Nanobody design against the Tfp pilus assembly protein PilF

The starting design is a nanobody that lies across a largely helical, highly charged face of PilF, using all three CDRs and part of its framework. The structures and outcomes described here are computed predictions, with no experimental measurement behind them.

Target sequence: MPKPGTEGSSVHRKLPKVKRVQTDDERVDEDLKVAKFYMRDDNLPGAYLRAQDAVKTQPDYSAAHYALAEIAQKMKKKDEAIAEFQTYLKLDPDGERAKEAHKALDQLK

Starting nanobody: QVQLQESGGGSVQAGGSLRLSCVASGSVFGIIFMDWYRQAPGKQRELVAGISSSGVTLYGDFVKGRFTISRDNAKNTVYLQMDSLKPEDTAVYYCAADQRLSRGTSAAYWGHGTQVTVSS

Backbone model:
């Protein structure tokens, strides 16, 4: 049986939404707040997905890499945690979390 | 500056329902989350629910399933639908907002609170 061709047999046009599109900055801020909440709730898989989205959305934002590193470390994802702490320090060597990142790397290596 | 105004509190019998509203006004650009917190006498303030500008919802462990947070972005208003209320839900309910000022920097704002009283 052939698949139904709906009206027009051409590509469906989506109507644009009226409301404002979320910016990358807003998406990352949301991701990091949600990840922090999921960490407190011991939802490591949820926190991880949110931190990954933050890093993918803004790969030059050091705080996103630090969040992903901490979550990966808590999940026992050693290689990813090391890579993300190193990326944090590369982006922000004198950052607010630099001492913590160095300490974590010492423990993981 | 953001101003938050709660409404919809009051007294209700156990098993009843209430709908709280919070309207944000002033410089509302960049509000990324609006939350409801509550504080009962002798207890610490605790998160009840939060909603992001994109519609992502968060619920505290003990209120999930009975309460529903929603948002009308056009009105800068957030709602908390509270069903199956228990005497333990008696508290002052506060609206809160997180506003993005710049990358990685935000401001927090609080309403004055609205009383919810649930009697058996």
């Amino acid at each position: 049986m052939p698949k139904p061709g709906t009206e027009g047999s051409s590509v469906h046009r989506k109507l644009p939404k009226v409301k404002r599109v979320q910016t990358d900055d807003e998406r990352v801020d949301e991701d990091l707040k949600v990840a922090k909440f999921y960490m407190r709730d011991d939802n490591l898989p949820g926190a991880y997905l949110r931190a990954q989205d933050a890093v993918k959305t803004q790969p030059d934002y050091s705080a996103a890499h630090y969040a992903l590193a901490e979550i990966a470390q808590k999940m026992k994802k050693k290689d990813e945690a090391i890579a993300e702490f190193q990326t944090y320090l590369k982006l922000d060597p004198d950052g607010e979390r630099a001492k913590e990142a160095h300490k974590a790397l010492d423990q993981l290596k | 500056q953001v101003q938050l105004q709660e409404s919809g509190g009051g007294s209700v019998q156990a098993g009843g329902s209430l709908r709280l509203s919070c309207v944000a006004s002033g410089s509302v650009f960049g509000i990324i989350f609006m939350d409801w917190y509550r504080q009962a006498p002798g207890k610490q303030r605790e998160l009840v629910a939060g909603i992001s500008s994109s519609g992502v919802t968060l619920y505290g462990d003990f209120v999930k399933g009975r309460f529903t947070i929603s948002r009308d972005n056009a009105k800068n208003t957030v709602y908390l639908q509270m069903d199956s209320l228990k005497p333990e839900d008696t508290a002052v309910y506060y609206c809160a907002a997180d506003q993005r000022l710049s990358r990685g920097t935000s401001a927090a704002y609080w309403g004055h609170g609205t009383q919810v009283t649930v009697s058996s």

Numbering runs sequentially along each chain, without an antibody scheme. Binder Asp35 and Asp98 form salt bridges with target Lys33, while binder Arg100 pairs with target Asp25 and Asp29, and binder Arg103 with target Asp60. CDR2 hydrogen-bonds to target Glu30, and binder Leu47 and Leu58 rest against target Phe37. All edits are to the binder. Each variant is built on and compared with the reference, the best design so far.

1. With I32T/D35L/R103K, the modelled interface deteriorates. No reliable pose emerges. Leucine cannot keep the salt bridge from binder Asp35 to target Lys33, and threonine offers less packing surface to target Glu26 and Asp29, but the individual costs cannot be separated.

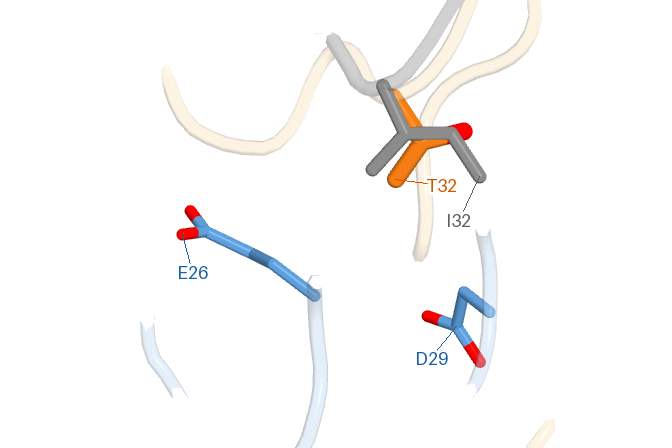
I32T on the reference pose beside target Glu26 and Asp29, with the old side chain gray, the new one orange and target residues blue. Throughout, dashed lines are the polar contacts of just the one model drawn; a bond that most other predictions lack is treated as absent in the text.

2. V56L/T105S/A108S makes the modelled interaction much stronger and becomes the reference. The pose shifts, and binder Ser108 gains backbone and side-chain hydrogen bonds with target Glu96, where alanine had no steady contact. Binder Leu56 packs against target Glu30 as valine did, Ser105 only grazes the target, and Arg103 loses its packing on target Tyr61. The new CDR3 attachment plausibly helps, though no edit is isolated.

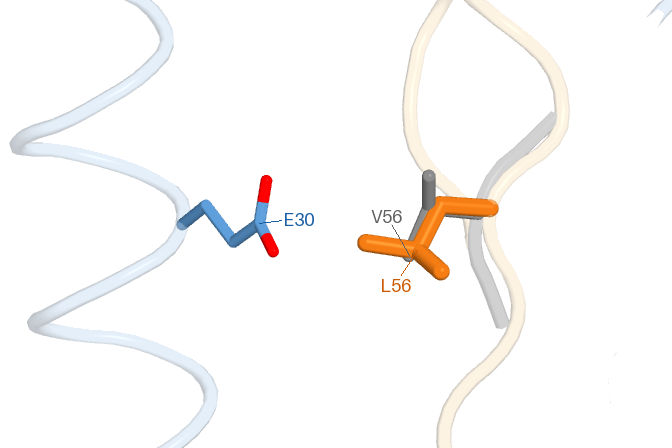
V56L beside target Glu30, with the old binder laid onto the new pose.

3. I32F/G104Y/S108D causes a large deterioration of the modelled interface. Its placement is uncertain. Aspartate would put a negative charge where binder Ser108 bonds to target Glu96, and the two aromatic rings may be hard to accommodate.

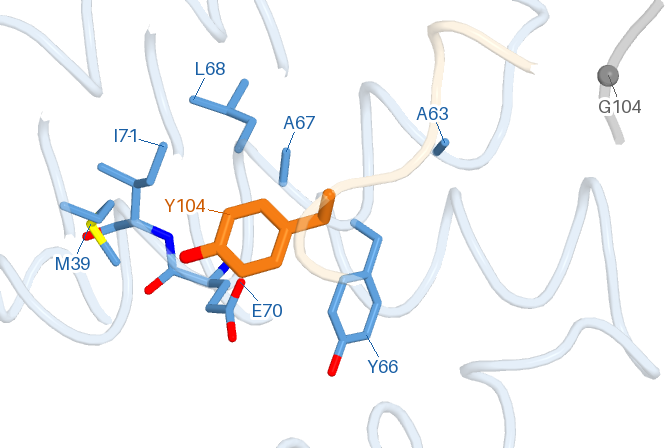
G104Y on the reference pose, with target residues including Ala63, Tyr66 and Ala67.

4. With S54Q/G104V, the modelled interface improves greatly, and both edits are carried forward. Binder Val104 keeps glycine's hydrogen bond to target Ser62, adds one between the two backbones, and packs against target Leu91. Binder Gln54 reaches target Glu26, which binder Ile32 releases. Valine probably supplies nonpolar contact while steadying the loop, but the gain belongs to the pair.

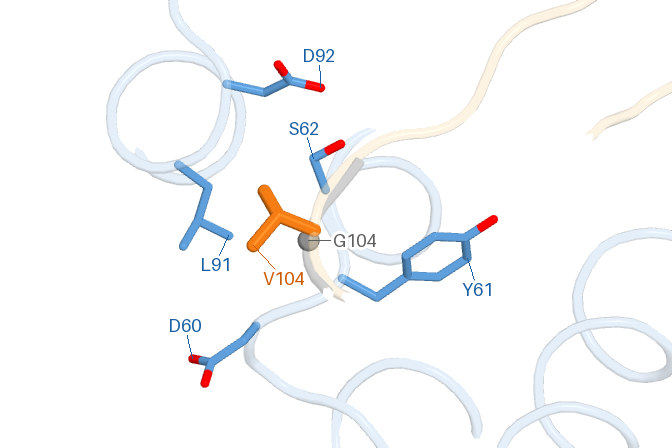
G104V with target Asp60, Tyr61, Ser62, Leu91 and Asp92.

5. F33Q/D98R/V104H leaves the modelled interaction far weaker. The binder adopts a different pose, with Gln33 hydrogen-bonding to target Tyr38 and Arg50. Binder Arg98 pairs with target Asp41, replacing aspartate's bridge to target Lys33, and His104 has no steady contact. The new bonds apparently fail to compensate for the lost arrangement.

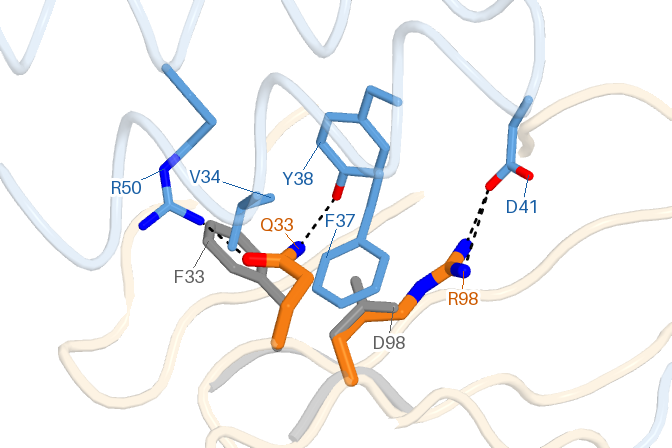
F33Q and D98R near target Phe37, Tyr38, Asp41 and Arg50, with the old binder laid onto the new pose.

6. R100E alone makes the modelled interface deteriorate sharply. No dependable pose remains. Binder Arg100 bridges target Asp25 and Asp29, hydrogen-bonds to target Gln58 and packs against target Tyr61. Glutamate would turn attraction into repulsion at this acidic patch, the likely cause of the loss.

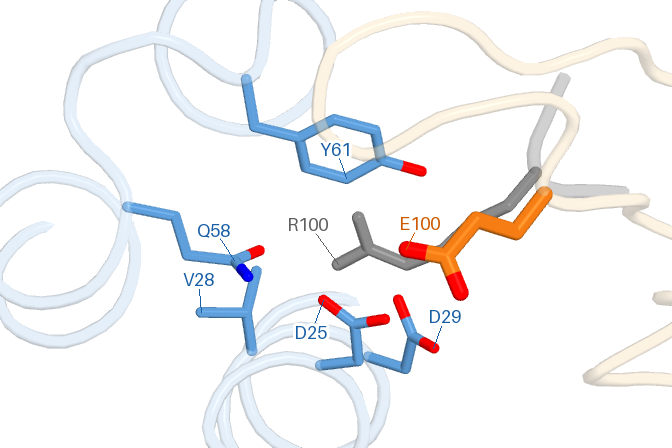
R100E on the reference pose, with target Asp25, Asp29, Gln58 and Tyr61.

7. For F33H/S106L, the modelled interaction is much weaker. The binder cannot be placed with confidence. In the reference, binder Phe33 packs against target Lys33 and binder Ser106 against target Tyr61. Leucine may crowd the tyrosine, although histidine could also be responsible.

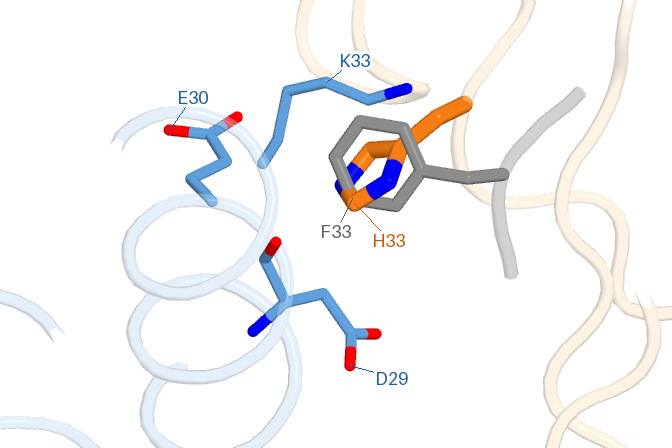
F33H with target Asp29, Glu30 and Lys33.

8. S102P/R103K brings a marked deterioration in the modelled interface. The original residues only brush the target around Tyr61, and their replacements make no steady contact, while binder Val104 gains packing on target Asp60. These small changes hardly explain the result; proline may restrict the shape of CDR3.

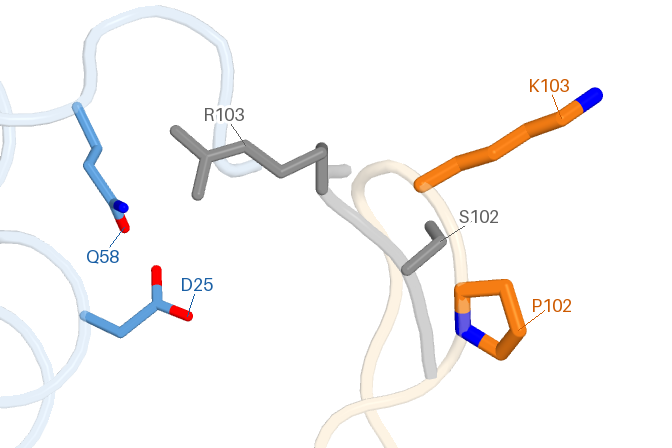
R103K and S102P with target Asp25 and Gln58.

9. With L58Y/S106Y, the modelled interaction gets far weaker. No pose is well supported. Binder Leu58 fits against target Lys33, Val34 and Phe37, a setting suited to an aliphatic side chain. Tyrosine may be too bulky there, or at binder position 106 beside target Tyr61.

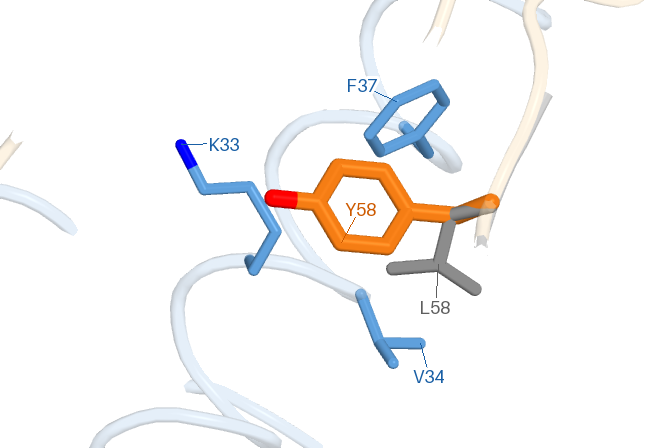
L58Y on the reference pose, with target Lys33, Val34 and Phe37.

10. G50A/L56T/Y59W makes the modelled interface deteriorate substantially. The pose shifts, and binder Thr56 and Ser52 hydrogen-bond to target Glu30, while Ala50 and Trp59 make only glancing contact. Meanwhile, binder Val104 loses its hold on target Ser62 and Leu91. Local gains in CDR2 seem to come at the expense of CDR3.

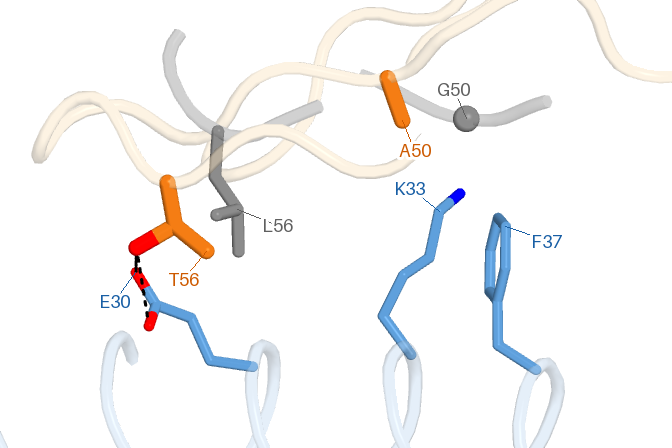
L56T and G50A with target Glu30, Lys33 and Phe37.

11. Under D98L/R100D/R103Y, the modelled interaction weakens greatly. The model finds no convincing placement. Leucine cannot maintain binder Asp98's bridge to target Lys33, and aspartate at binder position 100 would face target Asp25 and Asp29. This fits the result with R100E, although three edits share the outcome here.

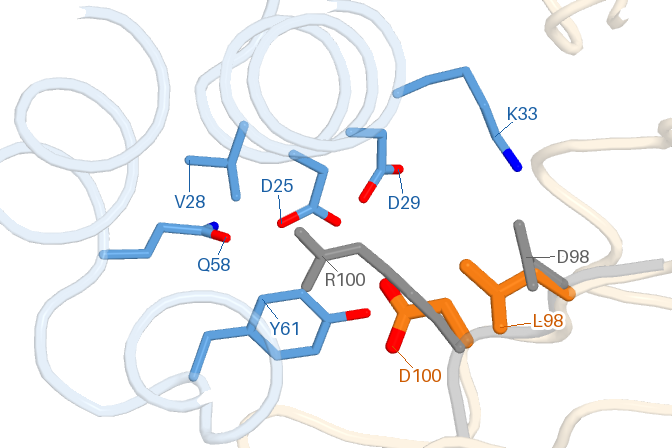
R100D and D98L on the reference pose, with target Asp25, Asp29 and Lys33.

12. With V104Y alone, the modelled interface deteriorates. Tyrosine packs against target Asp60 but gives up valine's bonds to target Ser62 and its contact with target Leu91. Binder Ser106 gains a hydrogen bond to target Tyr61, without making up the difference. A compact side chain probably lets the backbone approach the target more closely.

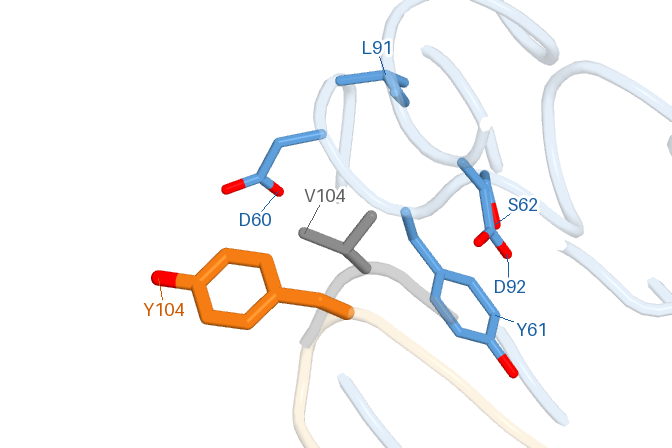
V104Y with target Asp60, Tyr61, Ser62, Leu91 and Asp92.

13. L56R/S106T/S108R yields a much weaker modelled interaction. The pose is unresolved. Arginines near target Glu30 and Glu96 look complementary in charge, but their length may disrupt the close contacts of binder Leu56 and Ser108. Threonine also adds bulk beside target Tyr61.

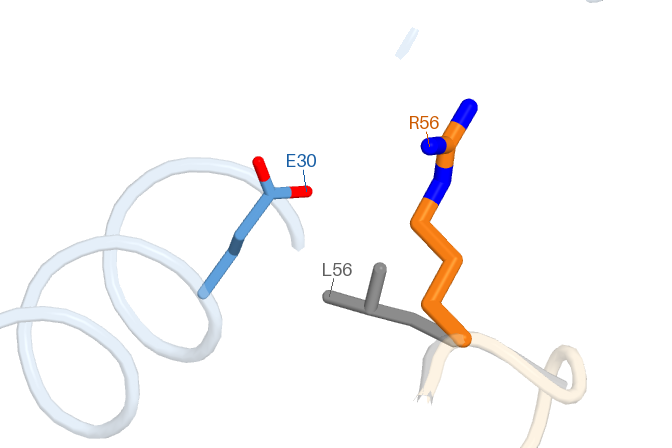
L56R on the reference pose beside target Glu30.

14. On introducing I32R/Q54R, the modelled interface deteriorates severely. Yet binder Arg32 forms salt bridges with target Asp25 and Asp29, and binder Arg54 with target Glu26 and Glu30. The contacts explain this poorly. Binder Arg54 does approach the like charge of target Arg20, and Arg32 may compete with binder Arg100 for the same aspartates.

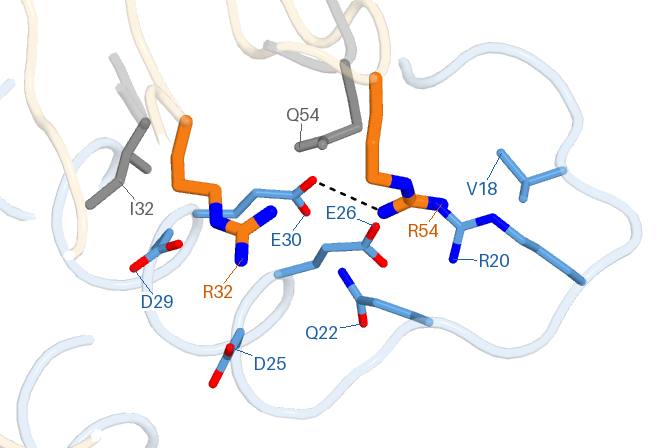
Q54R and I32R with target Arg20, Asp25, Glu26, Asp29 and Glu30.

15. F33G makes the modelled interaction stronger and joins the reference. Glycine gives up nearly all the ring's packing on target Lys33, but binder Ser52 now packs there. Binder Asp35 gains a salt bridge to target Lys36 and binder Leu47 reaches target Arg40, while binder Asp98 loses its bridge to target Lys33. Removing the ring probably lets the neighbouring surface settle against the helix.

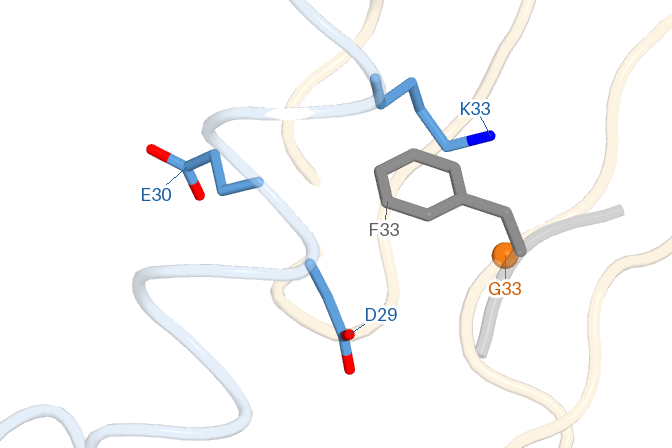
F33G with target Asp29, Glu30 and Lys33.

16. With I32F/G33F/S105T, the modelled interface deteriorates heavily. There is no trustworthy pose. Restoring binder Phe33 reverses a favorable edit, and a second ring beside target Asp29 may add crowding. Threonine could also disturb binder Ser105's hydrogen bond to target Asp92.

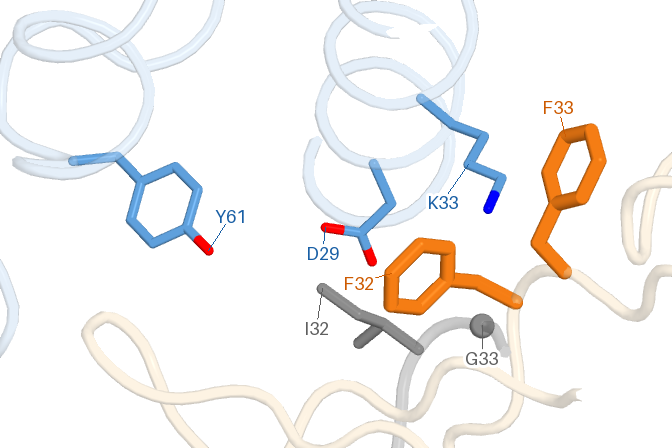
G33F and I32F with target Asp29, Lys33 and Tyr61.

17. I51S/L58M/R100L produces a far weaker modelled interaction. The binding position is again uncertain. Leucine cannot reproduce binder Arg100's salt bridges or hydrogen bond, a plausible major cost. Methionine may also alter packing on target Phe37, and Ser51 may loosen the binder's own core.

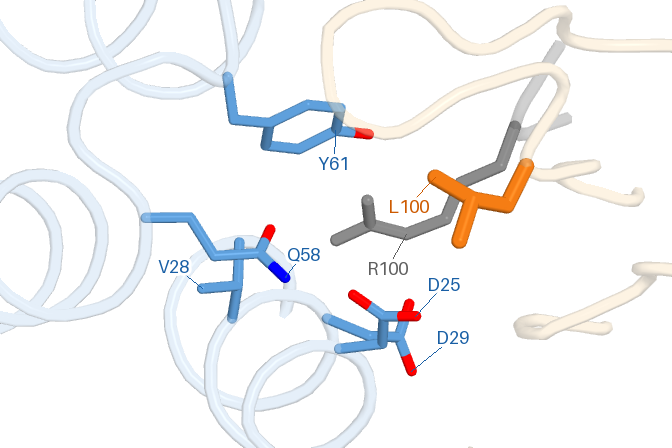
R100L with target Asp25, Val28, Asp29, Gln58 and Tyr61.

The best design is variant 15, carrying F33G/S54Q/V56L/G104V/T105S/A108S. Its modelled interface is confidently placed and greatly improved over the start.

Final nanobody: QVQLQESGGGSVQAGGSLRLSCVASGSVFGIIGMDWYRQAPGKQRELVAGISSQGLTLYGDFVKGRFTISRDNAKNTVYLQMDSLKPEDTAVYYCAADQRLSRVSSASYWGHGTQVTVSS

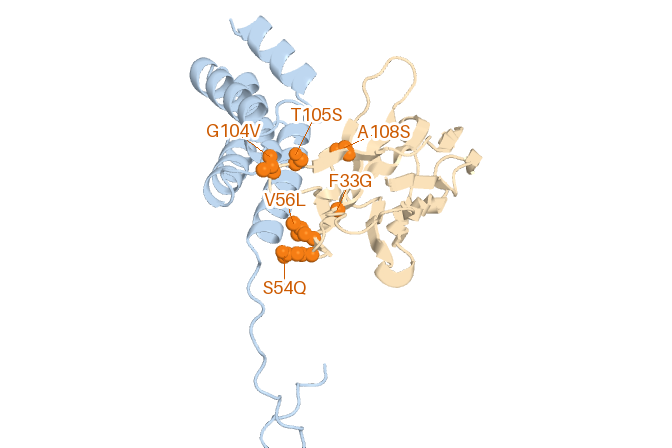
The final complex, with the target pale blue, the binder pale orange and side chains that differ from the start as orange spheres.

Against this target, the predictions favor precisely placed charges. Binder Arg100 serves target Asp25 and Asp29, and binder Arg103 pairs with target Asp60. Binder Asp35 and Asp98 meet the basic patch of target Lys33 and Lys36, while binder Glu46 pairs with target Arg40. Aliphatic side chains at binder positions 47 and 58 cover target Phe37, and binder Gln54 and Leu56 pack against target Glu26 and Glu30.

The predictions also favor compact residues where the chains come close. Glycine beats phenylalanine at binder position 33, and valine beats tyrosine at 104, beside target Ser62 and Leu91. Serines at binder positions 105, 106 and 108 meet target Asp92, Tyr61 and Glu96, respectively, though their individual contributions remain unresolved. They argue against reversing the charge at binder position 100, displacing CDR3 from target Ser62, and adding arginines simply because the nearby surface is acidic.